Client: The target is a barstar family protein from Actinomycetes: MWWRERQSEPNSWARCSSQGREFWLNWAREGTNPYGPDPEPGTTYHLDGRHVTDVPAFHCALGEAVNGPGGYFGHDLSAVVDCLRGGYGAEPPFTLVWHDADVARVARTCLGVTPWRDRRPPTFEELLAFLAENGVDVRIA

The starting nanobody is: QLQLVESGGGLVQAGGSMRLSCAASRNIKYYNVGWHRQAPGKQRELVAKIFLTLTTYADSVKGRFTISRDNTKNTVYLQMNSLKVEDTAVYYCAAEYIDGDEEYWGQGTQVTVSS

The two are predicted to dock like this:
Amino acid sequence: MWWRERQSEPNSWARCSSQGREFWLNWAREGTNPYGPDPEPGTTYHLDGRHVTDVPAFHCALGEAVNGPGGYFGHDLSAVVDCLRGGYGAEPPFTLVWHDADVARVARTCLGVTPWRDRRPPTFEELLAFLAENGVDVRIA
Amino acid sequence: QLQLVESGGGLVQAGGSMRLSCAASRNIKYYNVGWHRQAPGKQRELVAKIFLTLTTYADSVKGRFTISRDNTKNTVYLQMNSLKVEDTAVYYCAAEYIDGDEEYWGQGTQVTVSS
């Protein structure tokens, strides 16, 4: 895919279904080269949580928080770990201000017993623990 | 492919303590790891689970059991104190990558609490 049609406004993915958001993430991943040198450690990024209603939405919002409209910062948690090693727009330690985080908090799915054949999305608390473990200081706004 | 091997089970008197170990064949840092148990004639139930610093316990074991992990040894522990006869069961270790779609199970270890 040629990346000449980069997104100029944030949250274009928000009107999509979960599957549409996964497509958007794949497009965002393939649409840009690595973003050059990361900012200095301690940079603050702002995650717009108004539309974070599912796990794909979290990844879309995170990518845009770090790299601007159409930006990419992992399509699943394994990919986020890779991005956090540097070269994708941010390197720990850094601060992530999560605006309107209650949207994700109430939309979370339970960590209860899951069928072994069904994907189980992480809970909001698991996402926070994951980010903290990887040197991201999440502040709820 | 993740393999889980439980150890540490056996016979213990009521009021006693026991520690179970679940050794994993690879790094489990980003896995949700849990202990389940199945008593004779009963359904398997979650006892405790851990992901990074997050822990969850069944009401029946809160305050008596502690789950912990040592990522350098790829091992999760269940410390069981103040054991009761009703804690008698086969204890299973289970693991699932935090956003993955497969569960992995150990073969289980018997814990028997005698009065």
């Amino acid at each position: 895919m040629w990346w000449r049609e980069r997104q100029s406004e944030p949250n274009s993915w928000a009107r999509c279904s979960s599957q549409g958001r996964e497509f958007w993430l794949n497009w965002a991943r393939e649409g840009t080269n690595p973003y050059g040198p990361d900012p200095e450690p301690g940079t603050t990024y702002h995650l717009d949580g108004r539309h974070v209603t599912d796990v794909p939405a979290f990844h879309c919002a995170l990518g845009e928080a770090v790299n601007g409209p159409g930006g990419y910062f992992g399509h699943d948690l394994s990919a986020v770990v890779d991005c956090l090693r540097g070269g994708y727009g941010a390197e720990p330690p850094f601060t992530l201000v999560w605006h309107d985080a209650d949207v994700a908090r109430v939309a979370r799915t339970c960590l209860g017993v899951t069928p072994w054949r069904d994907r189980r999305p992480p809970t909001f608390e698991e996402l926070l623990a994951f980010l903290a473990e990887n040197g991201v200081d999440v502040r709820i706004a | 492919q993740l393999q889980l091997v439980e150890s540490g089970g056996g016979l213990v008197q009521a009021g006693g303590s026991m520690r179970l170990s679940c050794a994993a064949s690879r790094n489990i840092k980003y896995y949700n790891v849990g202990w389940h148990r199945q008593a004779p004639g009963k359904q398997r139930e979650l006892v405790a689970k851990i992901f990074l610093t997050l822990t969850t316990y069944a009401d029946s074991v809160k305050g008596r059991f502690t789950i912990s992990r040592d990522n350098t040894k790829n091992t999760v522990y269940l410390q069981m104190n103040s054991l009761k006869v009703e804690d008698t069961a086969v204890y299973y270790c289970a693991a699932e990558y935090i956003d993955g779609d497969e569960e992995y199970w150990g073969q289980g270890t018997q814990v028997t609490v005698s009065s």

Consultant: All structures and binding effects here are computed predictions, with nothing measured.

Client: Numbering sequentially along each chain, the first round is the binder change p.Ile98Trp. This CDR3 isoleucine touches target Leu77, Pro122 and Glu126. Does the change affect binding at all?

Consultant: Yes, it greatly weakens predicted binding. No reliable bound arrangement emerges, perhaps because tryptophan is too bulky for the space.

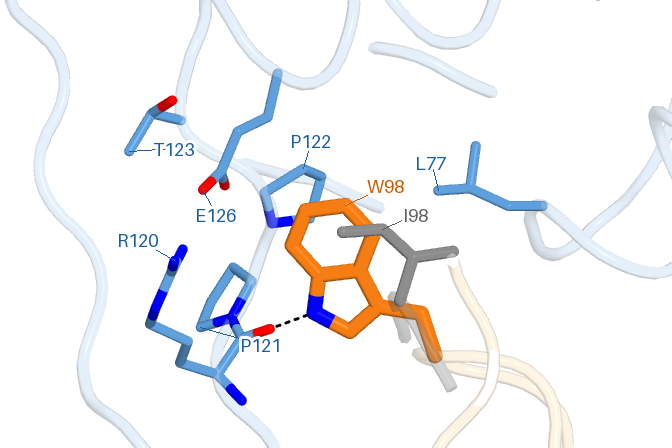
Binder p.Ile98Trp near target Leu77, Pro122 and Glu126, with the old side chain gray, the new one orange and target residues blue. In every panel, a dashed line is a polar contact in that particular model; a bond that most other predictions lack is treated as absent in the text.

Client: Up, down or flat: what does p.Glu103Ala do? This CDR3 glutamate rests against target Trp116.

Consultant: Predicted binding goes up, and the change enters the working design. Ala103 has no steady target contact, while binder Glu96 stops packing against target Arg120 and binder Lys49 sits near that arginine. These contacts don't explain the gain.

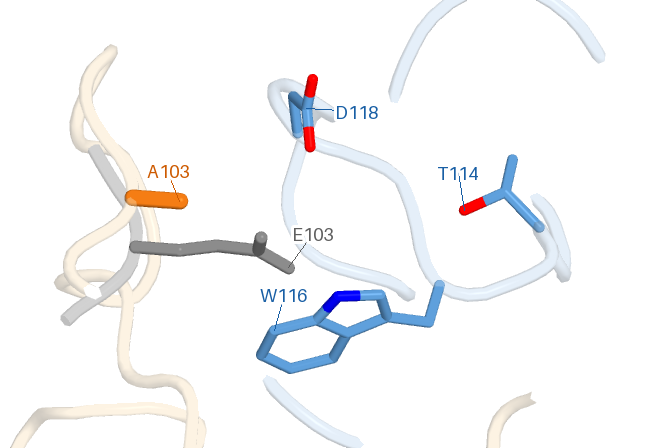
Binder p.Glu103Ala near target Thr114, Trp116 and Asp118.

Client: In CDR1, Tyr30 meets target Phe130 and hydrogen-bonds to Asn134. Does p.Tyr30Arg make the association less stable?

Consultant: Yes, far less stable in the prediction. The binder cannot be placed with confidence, suggesting that a flexible, charged side chain is a poor substitute for a ring beside target Phe130.

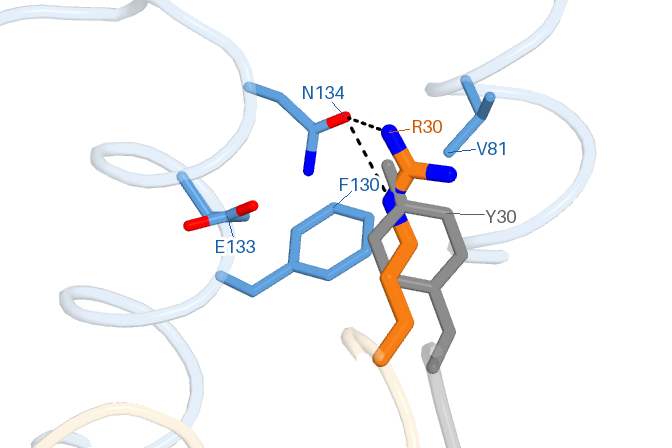
Binder p.Tyr30Arg near target Phe130, Glu133 and Asn134.

Client: CDR3's Asp99 touches target Leu77 and hydrogen-bonds to its backbone. Imagine the working design with only p.Asp99Tyr added. How does affinity compare?

Consultant: Expected affinity is much lower, with no dependable binding geometry. Tyrosine probably cannot reproduce the short aspartate's backbone bond.

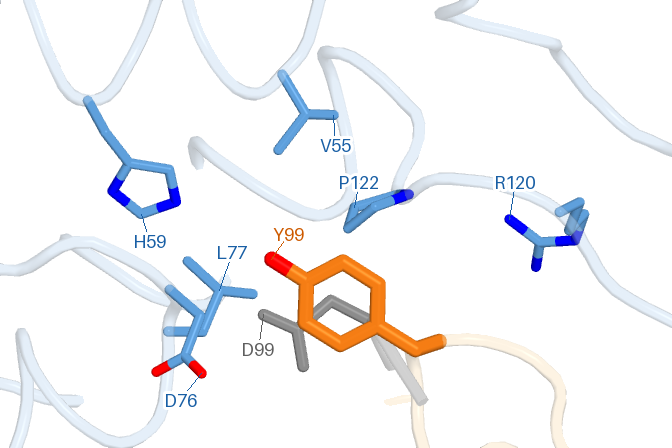
Binder p.Asp99Tyr near target His59, Asp76 and Leu77.

Client: CDR1's Asn32 contacts target Trp116 and hydrogen-bonds to Glu126. Does p.Asn32Gly do anything to binding?

Consultant: Yes, modelled binding weakens sharply, and no convincing complex forms. Glycine removes the side chain that makes the hydrogen bond and may also loosen the loop.

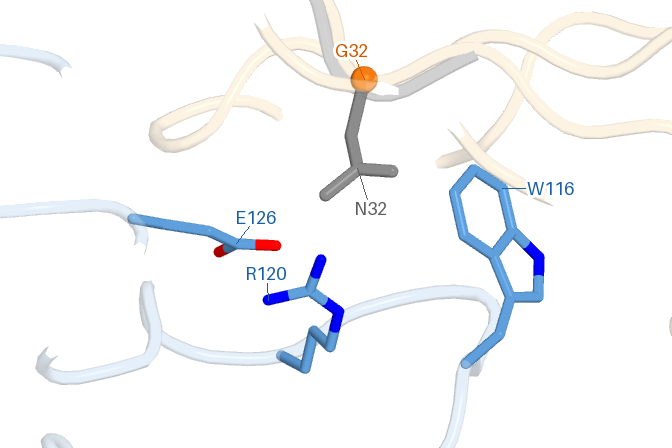
Binder p.Asn32Gly, overlaid on the earlier design's pose, near target Trp116 and Glu126.

Client: CDR3's Asp101 lies against target Arg119. Is binding up, down or flat with p.Asp101Tyr?

Consultant: Flat, by prediction, so Asp101 stays. Tyrosine touches the same arginine and hydrogen-bonds to it, perhaps just making up for the lost charge attraction.

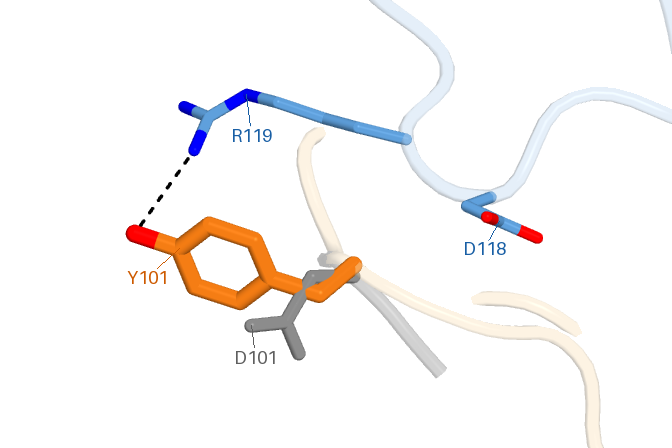
Binder p.Asp101Tyr near target Asp118 and Arg119.

Client: Back at binder Ile98, against target Leu77, Pro122 and Glu126, does p.Ile98Val destabilize the association?

Consultant: Yes, computed stability falls steeply, leaving the binder's placement uncertain. Valine is only one carbon smaller. Together with the tryptophan result, this suggests a closely fitted site where being hydrophobic is not enough.

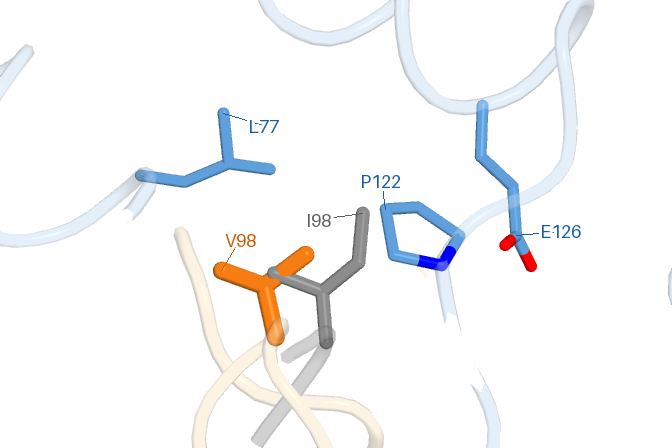
Binder p.Ile98Val near target Leu77, Pro122 and Glu126.

Client: CDR3's Glu96 now touches target Trp116. How would a version differing only by p.Glu96Arg compare in affinity?

Consultant: Its predicted affinity is higher, and it becomes the working design. Arg96 keeps that contact and hydrogen-bonds to the backbone of target Trp116 and Asp118. Those bonds may outweigh its closeness to the like-charged target Arg120, which binder Lys49 no longer approaches.

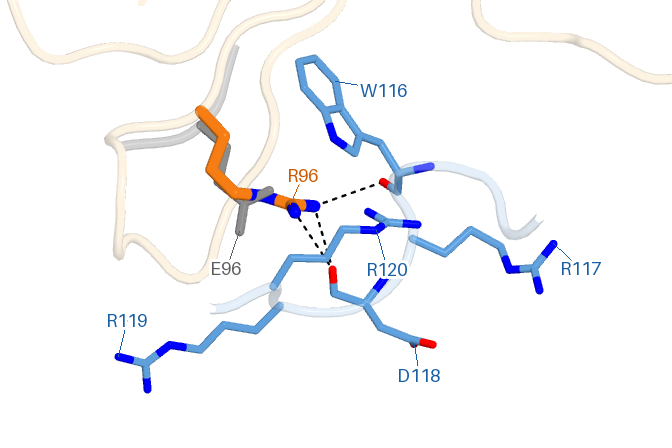
Binder p.Glu96Arg near target Trp116, Asp118 and Arg120.

Client: In CDR2, Phe51 presses against target Glu126 and Phe130. Does p.Phe51Ser matter for binding?

Consultant: Yes, binding is predicted to be far weaker, with no trustworthy fit. Small, polar serine probably leaves bare the helical surface that the ring covers.

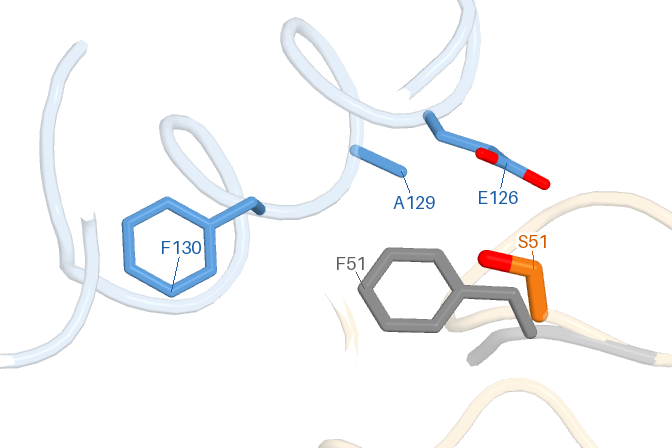
Binder p.Phe51Ser, overlaid on the earlier design's pose, near target Glu126 and Phe130.

Client: Its neighbor Leu52 touches target Ala129 and Glu133. Up, down or flat for p.Leu52Lys?

Consultant: Predicted binding is far down, and the complex is poorly defined. Lysine could in principle pair with target Glu133, but nonpolar packing by Ala129 seems to matter more.

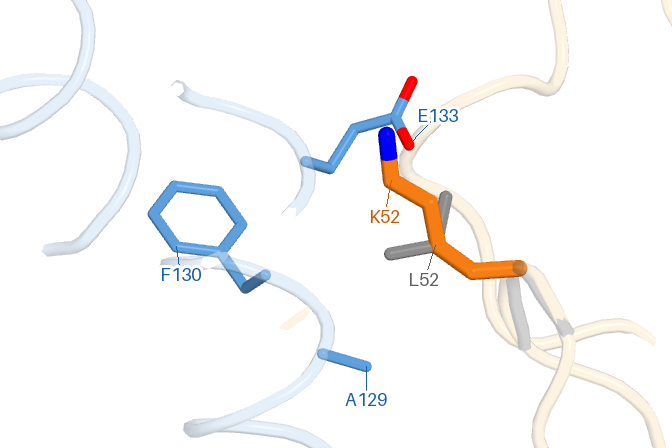
Binder p.Leu52Lys, overlaid on the earlier design's pose, near target Ala129 and Glu133.

Client: Does p.Asp99Trp, replacing the aspartate bonded to target Leu77's backbone, make the association less stable?

Consultant: Yes, the modelled association is less stable. Trp99 spreads across target Val55, His59, Asp76, Leu77, Pro122 and Leu127 but lacks the backbone bond. The broader contact apparently compensates only in part.

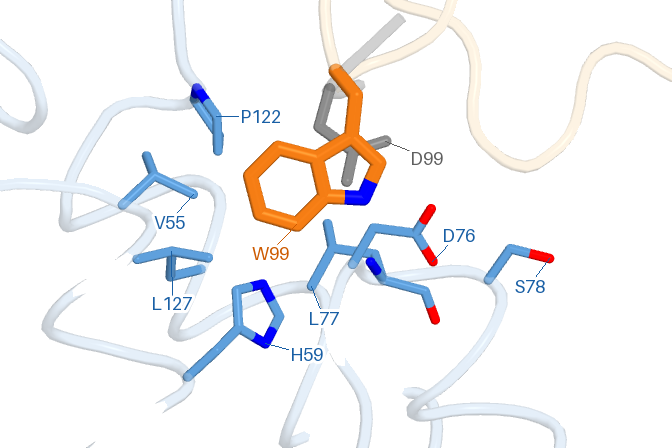
Binder p.Asp99Trp near target Val55, His59, Leu77 and Pro122.

Client: Suppose the only difference is p.Leu52Phe, where leucine meets target Ala129 and Glu133. How does affinity compare?

Consultant: Computed affinity is lower. Phe52 keeps those partners and reaches target Phe130, while binder Tyr30 and Asp99 pick up target Val81 and Pro122, respectively. However, binder Lys29 loses its packing and salt bridge with target Glu133, and binder Leu54 leaves target Ala129. The larger ring may displace its neighbors.

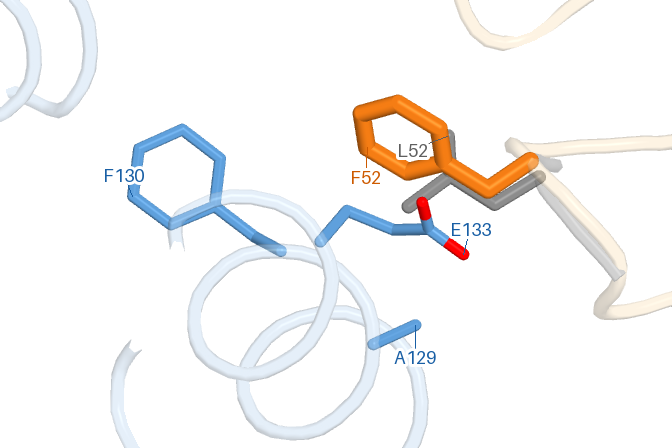
Binder p.Leu52Phe near target Ala129, Phe130 and Glu133.

Client: Does p.Asn32Val alter binding? It replaces the asparagine that touches target Trp116 and bonds to Glu126.

Consultant: Yes, it severely weakens predicted binding, and no credible arrangement results. Like glycine, valine offers no side-chain hydrogen bond, a plausible reason for both losses.

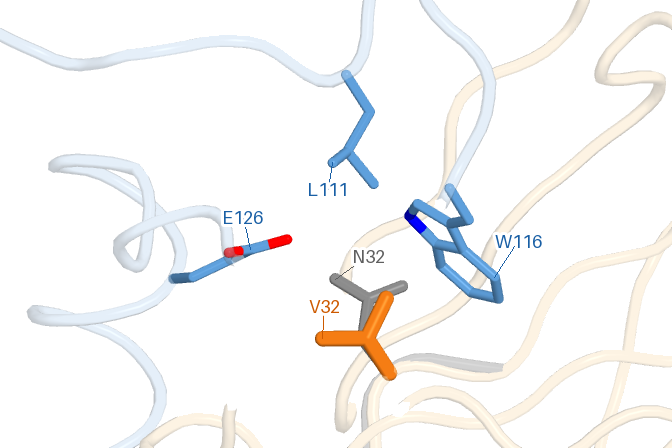
Binder p.Asn32Val, overlaid on the earlier design's pose, near target Trp116 and Glu126.

Client: And p.Asp99Ser, at the contact with target Leu77 and its backbone: up, down or flat?

Consultant: Far down in modelled binding, with no well-supported placement. Small and large replacements both lose here, so aspartate's particular reach and charge probably matter.

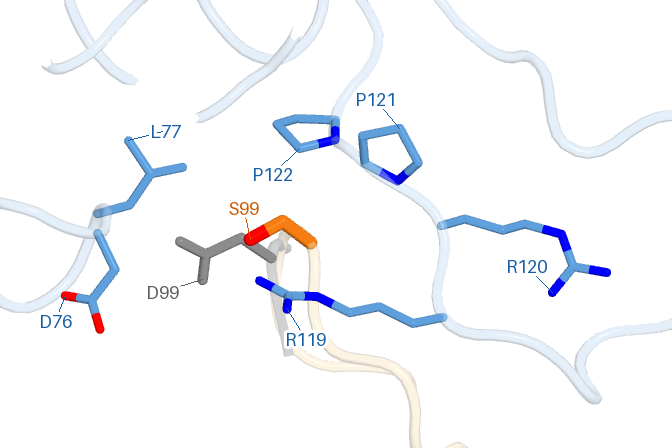
Binder p.Asp99Ser, overlaid on the earlier design's pose, near target Asp76 and Leu77.

Client: Binder Tyr30 still contacts target Phe130 and bonds to Asn134. Does p.Tyr30Phe make the association less stable?

Consultant: No, it is predicted to become more stable, and the change is kept. Phe30 touches target Phe130 and Glu133, while binder Lys49 is again near target Arg120. Given the arginine result at this position, the ring appears to be what counts, and the hydroxyl's bond seems dispensable.

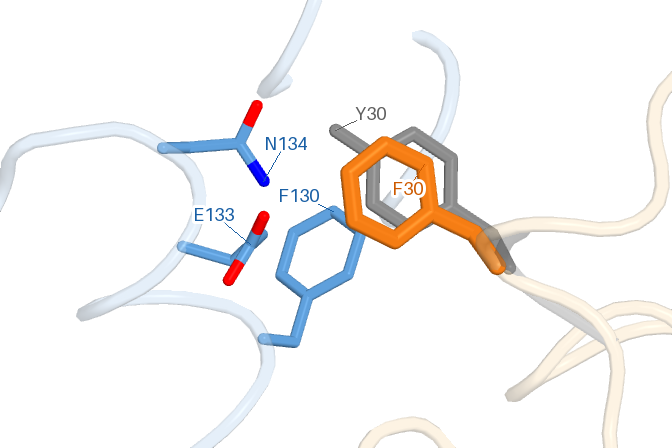
Binder p.Tyr30Phe near target Phe130, Glu133 and Asn134.

Client: CDR3's Ala95 only grazes target Trp116. With p.Ala95Val alone added, how does affinity compare?

Consultant: Expected affinity is roughly unchanged, so Ala95 stays. Valine also just brushes that tryptophan, suggesting this position contributes little directly.

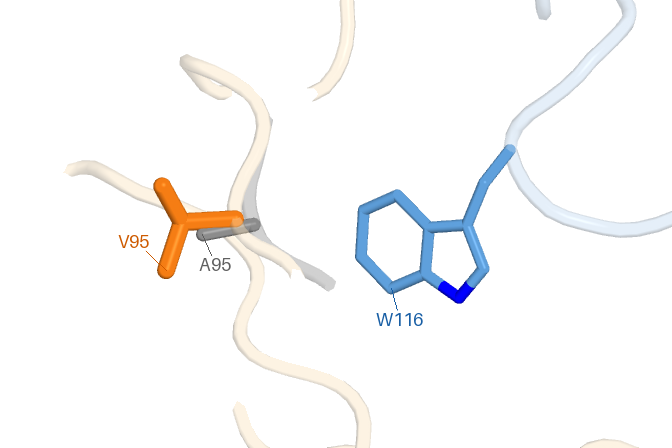
Binder p.Ala95Val near target Trp116.

Client: Which design comes out best overall?

Consultant: The one carrying p.Tyr30Phe + p.Glu96Arg + p.Glu103Ala. It is predicted to bind far better than the start, with moderate confidence in its interface: QLQLVESGGGLVQAGGSMRLSCAASRNIKFYNVGWHRQAPGKQRELVAKIFLTLTTYADSVKGRFTISRDNTKNTVYLQMNSLKVEDTAVYYCAARYIDGDEAYWGQGTQVTVSS

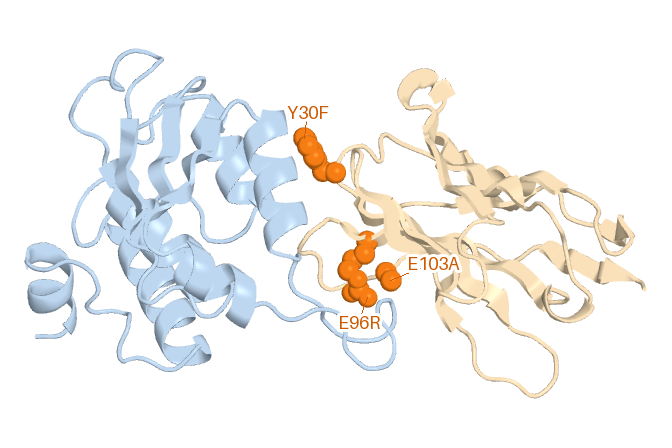
The final complex, with the target pale blue, the binder pale orange and side chains that differ from the start as orange spheres.

Client: What does this target want from a binder?

Consultant: Along the target's helical face from Glu126 to Glu133, the predictions favor nonpolar packing: phenylalanine at binder positions 30 and 51, and leucine at 52. They also favor binder Ile98 fitted against target Leu77 and Pro122, with short polar anchors from binder Asn32 to target Glu126 and from binder Asp99 to target Leu77's backbone.

By the target's Trp116 loop, they prefer arginine at binder position 96 and alanine at 103 over glutamates. Binder Lys29, Lys49 and Asp101 form modelled salt bridges with target Glu133, Glu126 and Arg119, respectively, although the lysines are never varied and position 101 tolerates tyrosine.

The predictions argue against positive charge at binder positions 30 and 52, a bulkier ring at 52, shrinking 51, resizing 98, or giving up either polar anchor, even for broader contact.